Client: The target is a helix-turn-helix transcriptional regulator from Aneurinibacillus aneurinilyticus, possibly just one domain of it: MLDTERYCGGEDAEETHPIYKMKLYIKRNLAEELTLESLAELVHLHPQYVSRLFKQKTGLTLMDYIIQIRLEKAMPNLPPYQFQHSLF

The starting minibinder is: GPFSTPRARRLARRTEELGEFAAYLVAHVERTDPTPENLRIVIAVLEELLDELQAIRAAARRDEPELFELIDRNRGDMHARLRRVRRKLRAAQ

The predicted pose of the binder on its target:
């Protein structure tokens, strides 16, 4: 017997959807200007909330995440970079 | 040494770390894969590092002239790196 509840799309992908969407956009647009404002607009959230949510879910500020991903693309064989505390 | 306080030494160390990283980044991309996309990525990172140097400069006190000299030297080096990579990007397009 097919369980129709397993096909229900009523559950939102809310817990990680905005962060996932931002991460994907960042990875696809590394060479472009990436701002808190444009990313907040992308996910339809207020910039202050996006900033806090991103830090909460990833452990990194948005700026540090963008720098990290840019470095991984441009310099894939580097040892881990030591930007953790010194940027702040 | 030339820096009299722990704070000045910390800011000086961070200034030098940013400069060393920028130099390494430019050398690496030029040696490995200087595509227009990678050159634009390096430019974006260098611009962010320059903003950090400006923030460090704003945090420096007026009675720390050797720190200002170090920061301004590294800002000048960063601008030179940006000009170099931008020139390479124009040549690659």
């Amino acid at each position: 017997m097919l369980d129709t509840e397993r096909y229900c799309g009523g559950e939102d992908a809310e817990e990680t959807h905005p962060i996932y969407k931002m991460k994907l956009y960042i990875k696809r647009n590394l060479a472009e200007e990436l701002t808190l404002e444009s990313l907040a607009e992308l996910v339809h959230l207020h910039p202050q909330y996006v900033s806090r949510l991103f830090k909460q879910k990833t452990g990194l500020t948005l700026m540090d995440y963008i720098i990290q991903i840019r470095l991984e693309k441009a310099m894939p064989n580097l040892p881990p970079y030591q930007f953790q505390h010194s940027l702040f | 040494g030339p820096f009299s306080t722990p704070r000045a030494r910390r800011l000086a160390r961070r200034t030098e770390e940013l400069g060393e990283f920028a130099a390494y980044l430019v050398a690496h991309v030029e040696r490995t894969d200087p595509t227009p996309e990678n050159l634009r990525i390096v430019i974006a990172v260098l611009e962010e590092l320059l903003d950090e140097l400006q923030a460090i400069r704003a945090a420096a006190r007026r009675d720390e002239p050797e720190l200002f000299e170090l920061i301004d030297r590294n800002r000048g080096d960063m601008h030179a790196r940006l000009r170099r990579v931008r020139r390479k990007l124009r040549a690659a397009q």

What is the site like?

Consultant: It spans a target helix from Met63 to Ala74, the following loop through Phe88, and Leu30, Ala31 and Leu34. Every structure and outcome here is computed, not measured, with effects drawn from comparing predicted interfaces. Each mutant is built on the reference, the best design so far, and judged against it.

Client: What does R14T do, in the binder's first helix?

Consultant: It is expected to leave affinity about the same. Neither version settles into a reliable pose, so there are no contacts to interpret.

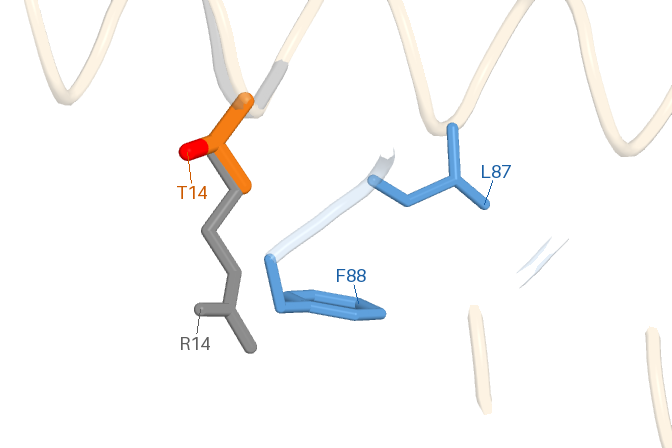
R14T near target Leu87 and Phe88, with the old binder overlaid on the new pose; close-ups show old side chains in gray, new in orange and target residues in blue. In every panel, a dashed line is a polar contact in that particular model; a bond that most other predictions lack is treated as absent in the text.

Client: And F21Y, in the same helix?

Consultant: That is expected to reduce affinity. The binder's placement stays uncertain, so contacts cannot explain the cost of the added hydroxyl.

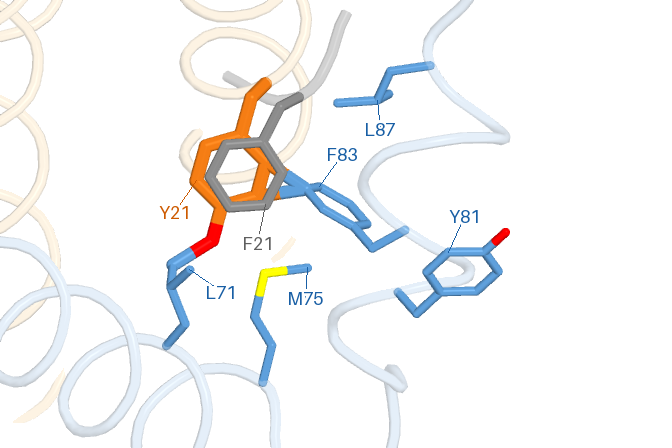
F21Y with target Leu71, Tyr81 and Phe83.

Client: What about R13A with E17D?

Consultant: The pair is expected to enhance affinity greatly, and becomes the reference. A definite pose emerges, with Asp17 against target Phe83 and Ala13 grazing His85. Shorter side chains may let the first helix approach this loop, but neither mutation can take the credit alone.

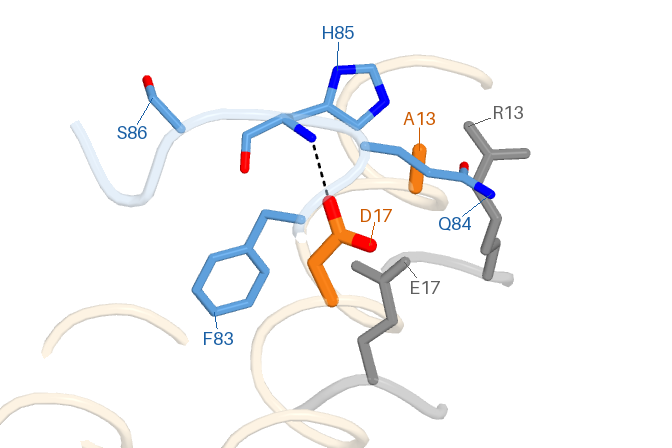
R13A and E17D with target Phe83 and His85.

Client: How does V45S fare, in the second helix?

Consultant: A large reduction in affinity is expected. Val45 rests against target Arg70, and with serine the pose becomes unreliable. A small polar group probably cannot replace valine's nonpolar packing.

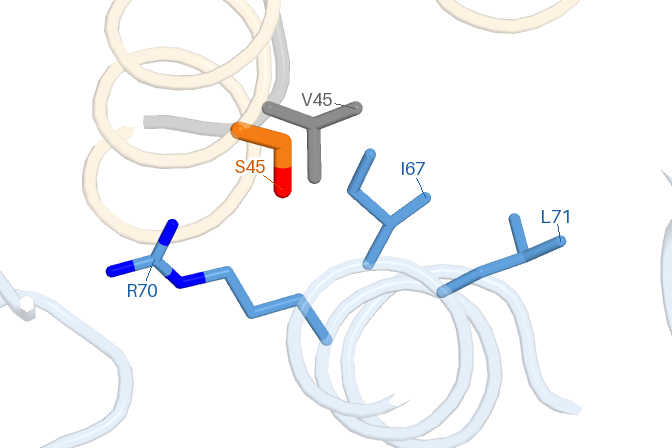
V45S with target Ile67, Arg70 and Leu71.

Client: And K88A, in the third helix?

Consultant: It is expected to reduce affinity sharply. The pose becomes uncertain, yet the binder's Lys88 has no consistent contact with the target, so the contacts leave this unexplained.

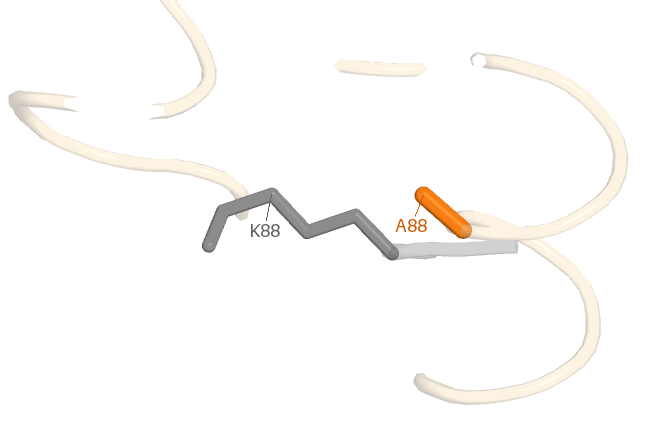
K88A, with no target residue close enough to draw.

Client: What happens with Y24M, in the first helix?

Consultant: This mutation is expected to enhance affinity, and joins R13A and E17D in the reference. Methionine keeps tyrosine's packing on target Leu78 and Tyr81 but gives up a hydrogen bond to the Pro79 backbone. The binder's Glu20 loses its bond to Tyr81, and Ala44 leaves Arg70. However, Val45 gains target Ile67 and Leu49 gains Phe88, so the flexible side chain may let both helices seat better.

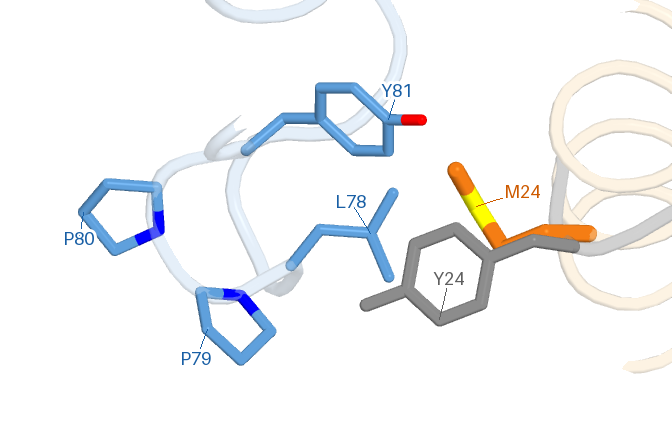
Y24M with target Leu78, Pro79 and Tyr81.

Client: What about E20G with F21W?

Consultant: Together they are expected to reduce affinity. Phe21 nestles among target Ile67, Leu71, Tyr81, Phe83 and Leu87, whereas tryptophan keeps only Leu71 and Tyr81. Position 20 has no lasting contact either way. The larger ring may fit poorly, though glycine could also loosen the helix.

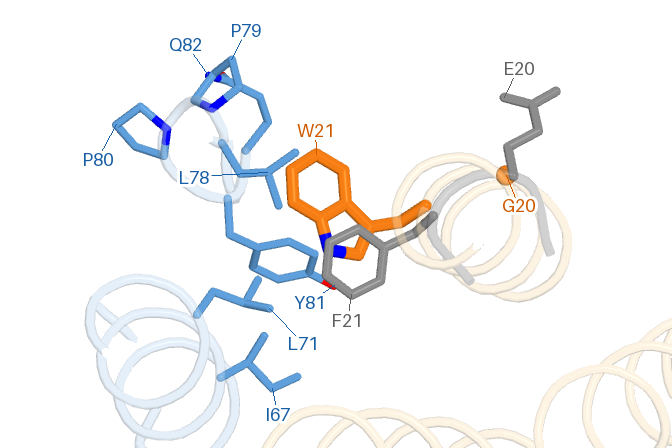
E20G and F21W with target Ile67, Leu71 and Tyr81.

Client: And N38Q with I41V, in the second helix?

Consultant: Expect them to reduce affinity. Ile41 touches target Leu30, Ala31, Arg70, Lys73 and Ala74, while the smaller valine retains just Arg70 and Ala74. Gln38 trades asparagine's hydrogen bond with Lys73 for one to the Ala74 backbone, and the pose shifts. Either mutation could be responsible.

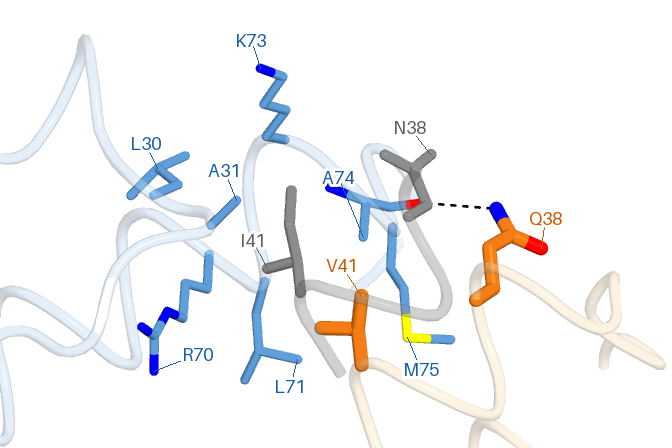
N38Q and I41V with target Leu30, Lys73 and Ala74.

Client: Suppose F21W comes with M24Y?

Consultant: That is expected to reduce affinity substantially. Trp21 misses target Ile67 and Leu87, Tyr24 holds Leu78 but not Tyr81, and the binder's Leu49 and Glu52 leave Phe88. Two bulkier residues a helical turn apart may crowd this face.

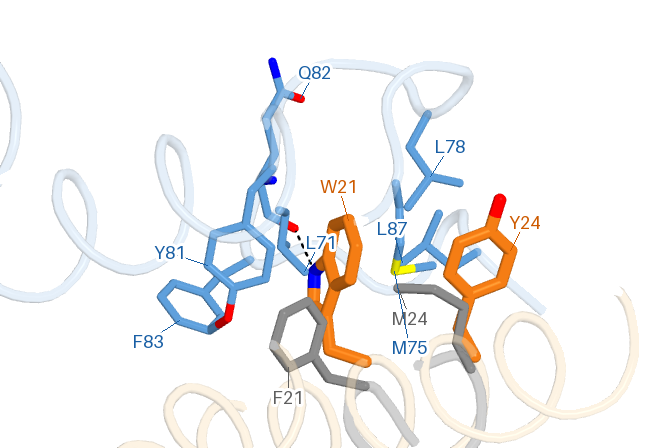
F21W and M24Y with target Leu71, Leu78 and Tyr81.

Client: How about D17Q with N38E?

Consultant: Affinity is expected to fall steeply. In the current reference, Asp17 hydrogen-bonds to target His85 and Asn38 to Lys73. Both bonds vanish, leaving Gln17 against Leu87 and Glu38 against Ala74. The binder's Glu37 also loses its salt bridge to Lys73, so extra negative charge does not guarantee pairing with that lysine.

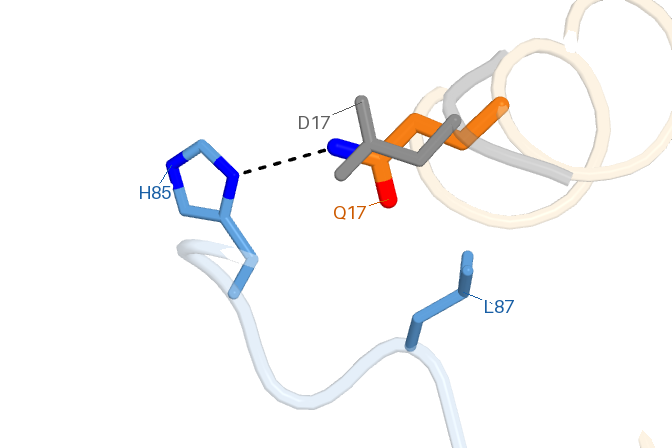
D17Q with target His85 and Leu87.

Client: What does F21V do?

Consultant: It is expected to reduce affinity considerably. Valine keeps target Leu71, Phe83 and Leu87 but loses Ile67 and Tyr81, and the binder's Met24 comes off Leu78. Valine is hydrophobic, but apparently too small to span this cluster.

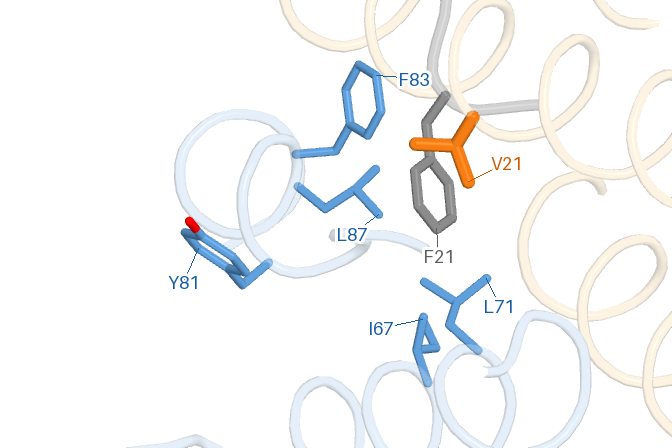
F21V with target Ile67, Leu71 and Tyr81.

Client: And D17E with I41V?

Consultant: A large drop in affinity is expected. Glu17 loses the bond to target His85 and only brushes Tyr81 and Gln84, while Val41 lets go of Leu30 and Lys73. Charge is preserved, so reach may matter at both positions, though their effects cannot be separated.

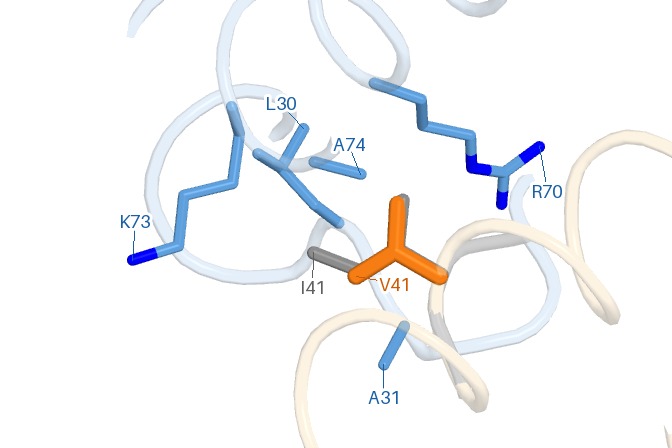
I41V with target Leu30, Ala31 and Lys73.

Client: What if F21V is paired with E48L?

Consultant: That mutant is expected to reduce affinity greatly. In the second helix, Leu48 packs against target Met63 and Ile67, which glutamate only skims. But Val21 lacks Ile67 and Leu87, and the binder's Glu37 and Asn38 release Lys73. F21V alone already carries a large predicted cost, and leucine does not rescue it.

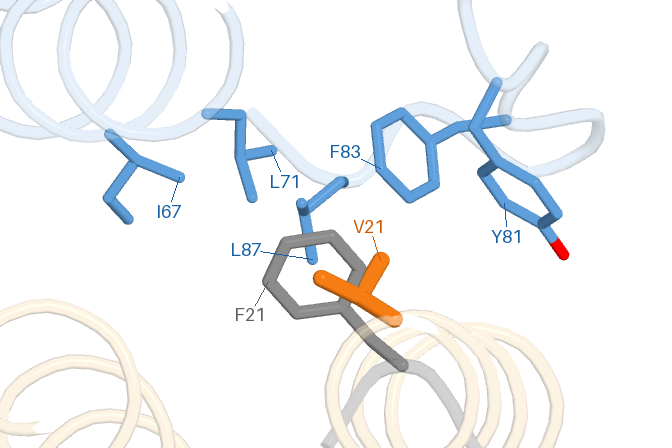
F21V with target Ile67, Phe83 and Leu87.

Client: What about L49Y, in the second helix?

Consultant: It is expected to reduce affinity markedly. Leucine lies against target Phe88, whereas tyrosine turns to Met63 and Ile67. The pose shifts, and the binder's Leu18 and Phe21 both lose Leu87. The larger ring seems to win its contacts by displacing others.

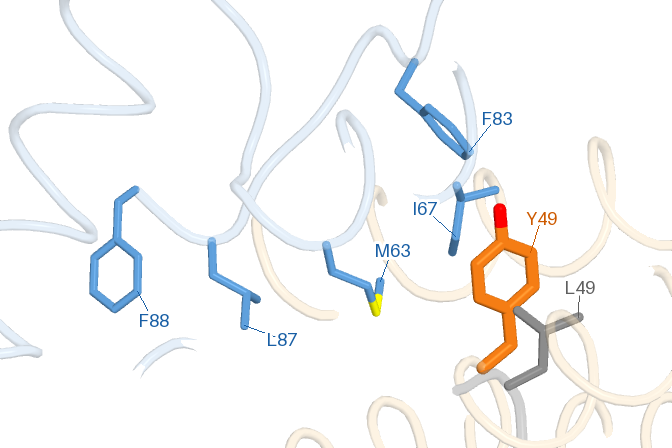
L49Y with target Met63, Ile67 and Phe88.

Client: And F21W by itself?

Consultant: This is expected to reduce affinity. Tryptophan retains only target Leu71 and Phe83, while the binder's Leu49 and Glu52 lose Phe88. So the bigger ring is unfavorable alone, and the heavier loss alongside M24Y suggests that Tyr24 adds its own cost.

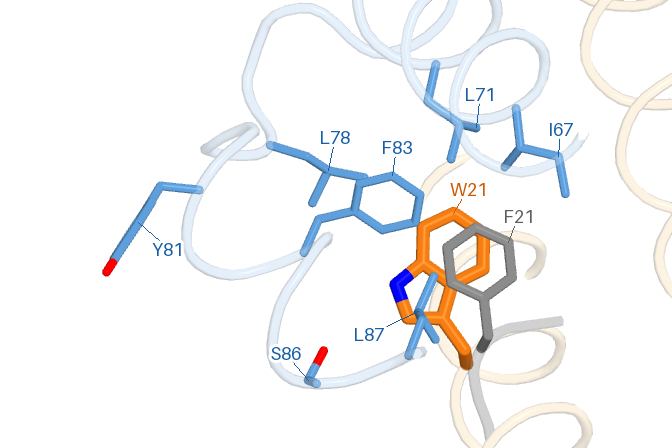
F21W with target Leu71, Phe83 and Leu87.

Client: How does L18V with R40F fare?

Consultant: The pair is expected to reduce affinity severely. In the first helix, Leu18 packs on target Leu87, but valine merely grazes Phe83. In the second, position 40 hardly meets Ala31 with either side chain. Lost reach at 18 is plausible, though R40F may contribute.

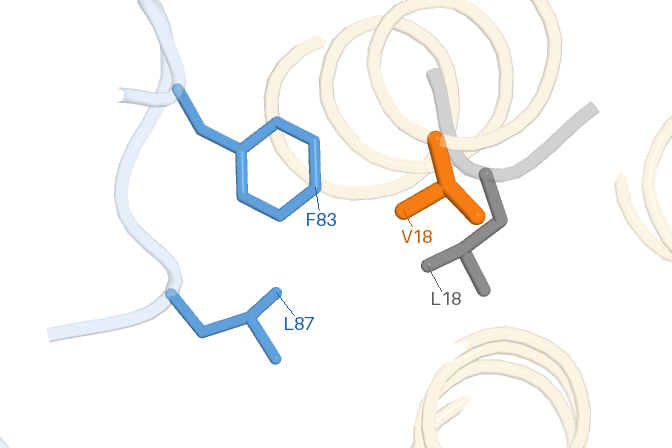
L18V with target Phe83 and Leu87.

Client: And V45Y with E48M?

Consultant: Expect a large reduction in affinity. Tyr45 keeps target Ile67 but swaps Arg70 for Gln68 and Leu71, and Met48 settles on Asp64, Ile67 and Phe83. The binder shifts, and its Phe21 loses Ile67 and Phe83. The added bulk may compete for the surface Phe21 uses.

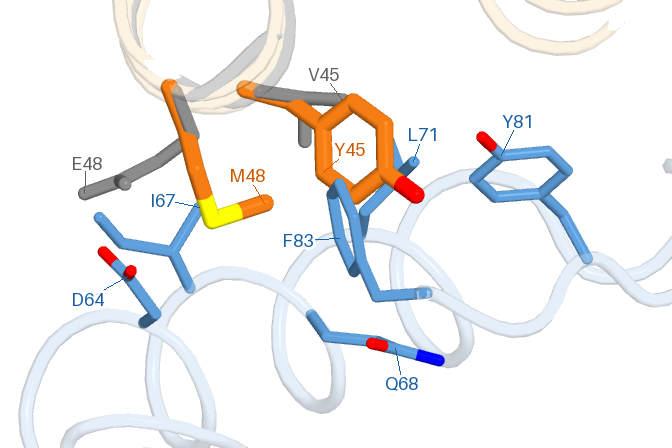
V45Y and E48M with target Asp64, Ile67 and Leu71, with the old binder overlaid on the new pose.

Client: What about D17Y with N38E?

Consultant: They are expected to reduce affinity strongly. Tyr17 packs on target Tyr81 and Gln82 and hydrogen-bonds to the Gln82 backbone, but the bonds to His85 and Lys73 are gone. The pose moves, pulling the binder's Leu18 off Leu87. Either mutation could drive the loss.

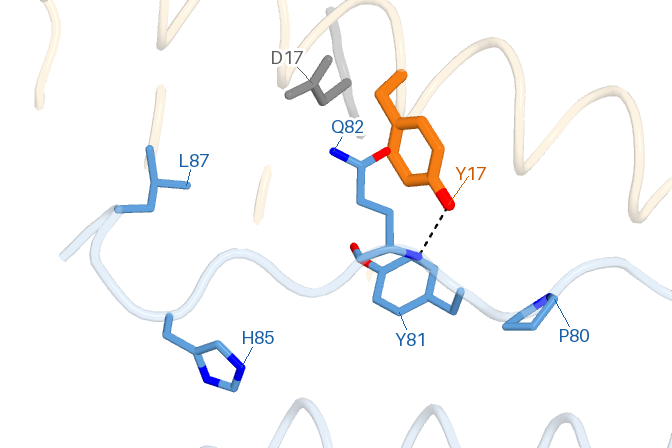
D17Y with target Tyr81, Gln82 and His85.

Client: And F21Y with E52R?

Consultant: This combination is expected to reduce affinity. Tyr21 loses target Ile67 and Tyr81. In the second helix, Glu52 packs against Phe88, which arginine only skims. F21Y is also unfavorable in the starting design, hinting that the hydroxyl suits this spot poorly, though E52R may share the cost.

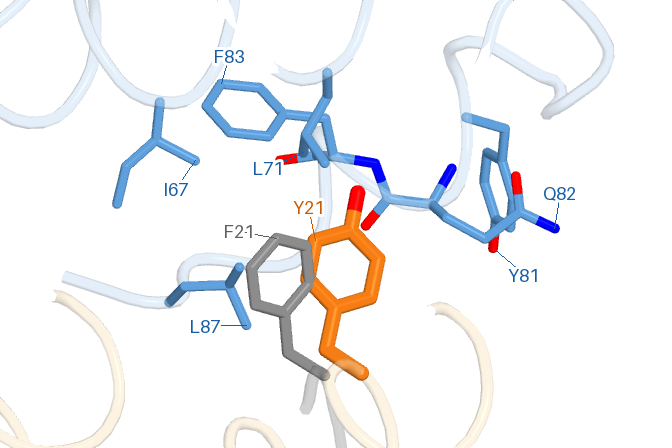
F21Y with target Ile67, Tyr81 and Phe83.

Client: Which design is best overall?

Consultant: The one carrying R13A, E17D and Y24M. Its interface is confidently predicted, and it is expected to enhance affinity greatly over the start: GPFSTPRARRLAARTEDLGEFAAMLVAHVERTDPTPENLRIVIAVLEELLDELQAIRAAARRDEPELFELIDRNRGDMHARLRRVRRKLRAAQ

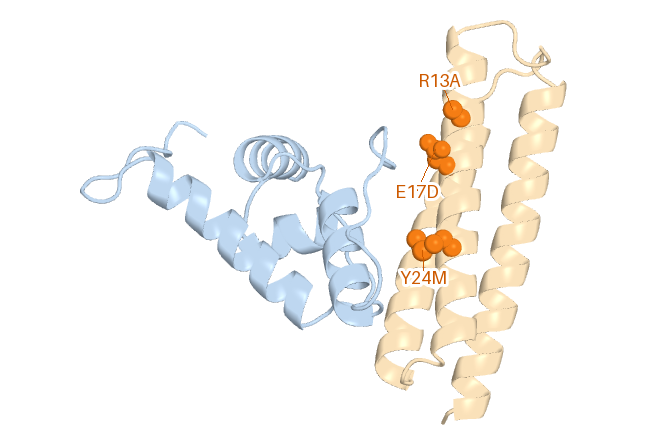
The final complex, with the target pale blue, the binder pale orange and side chains differing from the start as orange spheres.

Client: So what does this target want from a binder?

Consultant: The predictions favor closely sized hydrophobic side chains on two helices. The first places Phe21 among target Ile67, Leu71, Tyr81, Phe83 and Leu87, with Leu18 on Leu87 and flexible Met24 on Leu78 and Tyr81. Leu25 and His28 cover target Met75, though neither is varied here. The second helix sets Ile41 between target Leu30 and Ala74, Val45 on Ile67 and Arg70, and Leu49 and Glu52 on Phe88.

For polar contacts, they favor short Asp17 at target His85, and Glu37 and Asn38 at Lys73, although the support for positions 17, 18, 38, 41 and 52 comes from paired mutations. They disfavor valine, tyrosine or tryptophan at binder position 21, serine at 45, tyrosine at 24 or 49 and, for unclear reasons, alanine at 88. Above all, they argue against bulk that gains local contacts while pushing the rest of the binder out of place.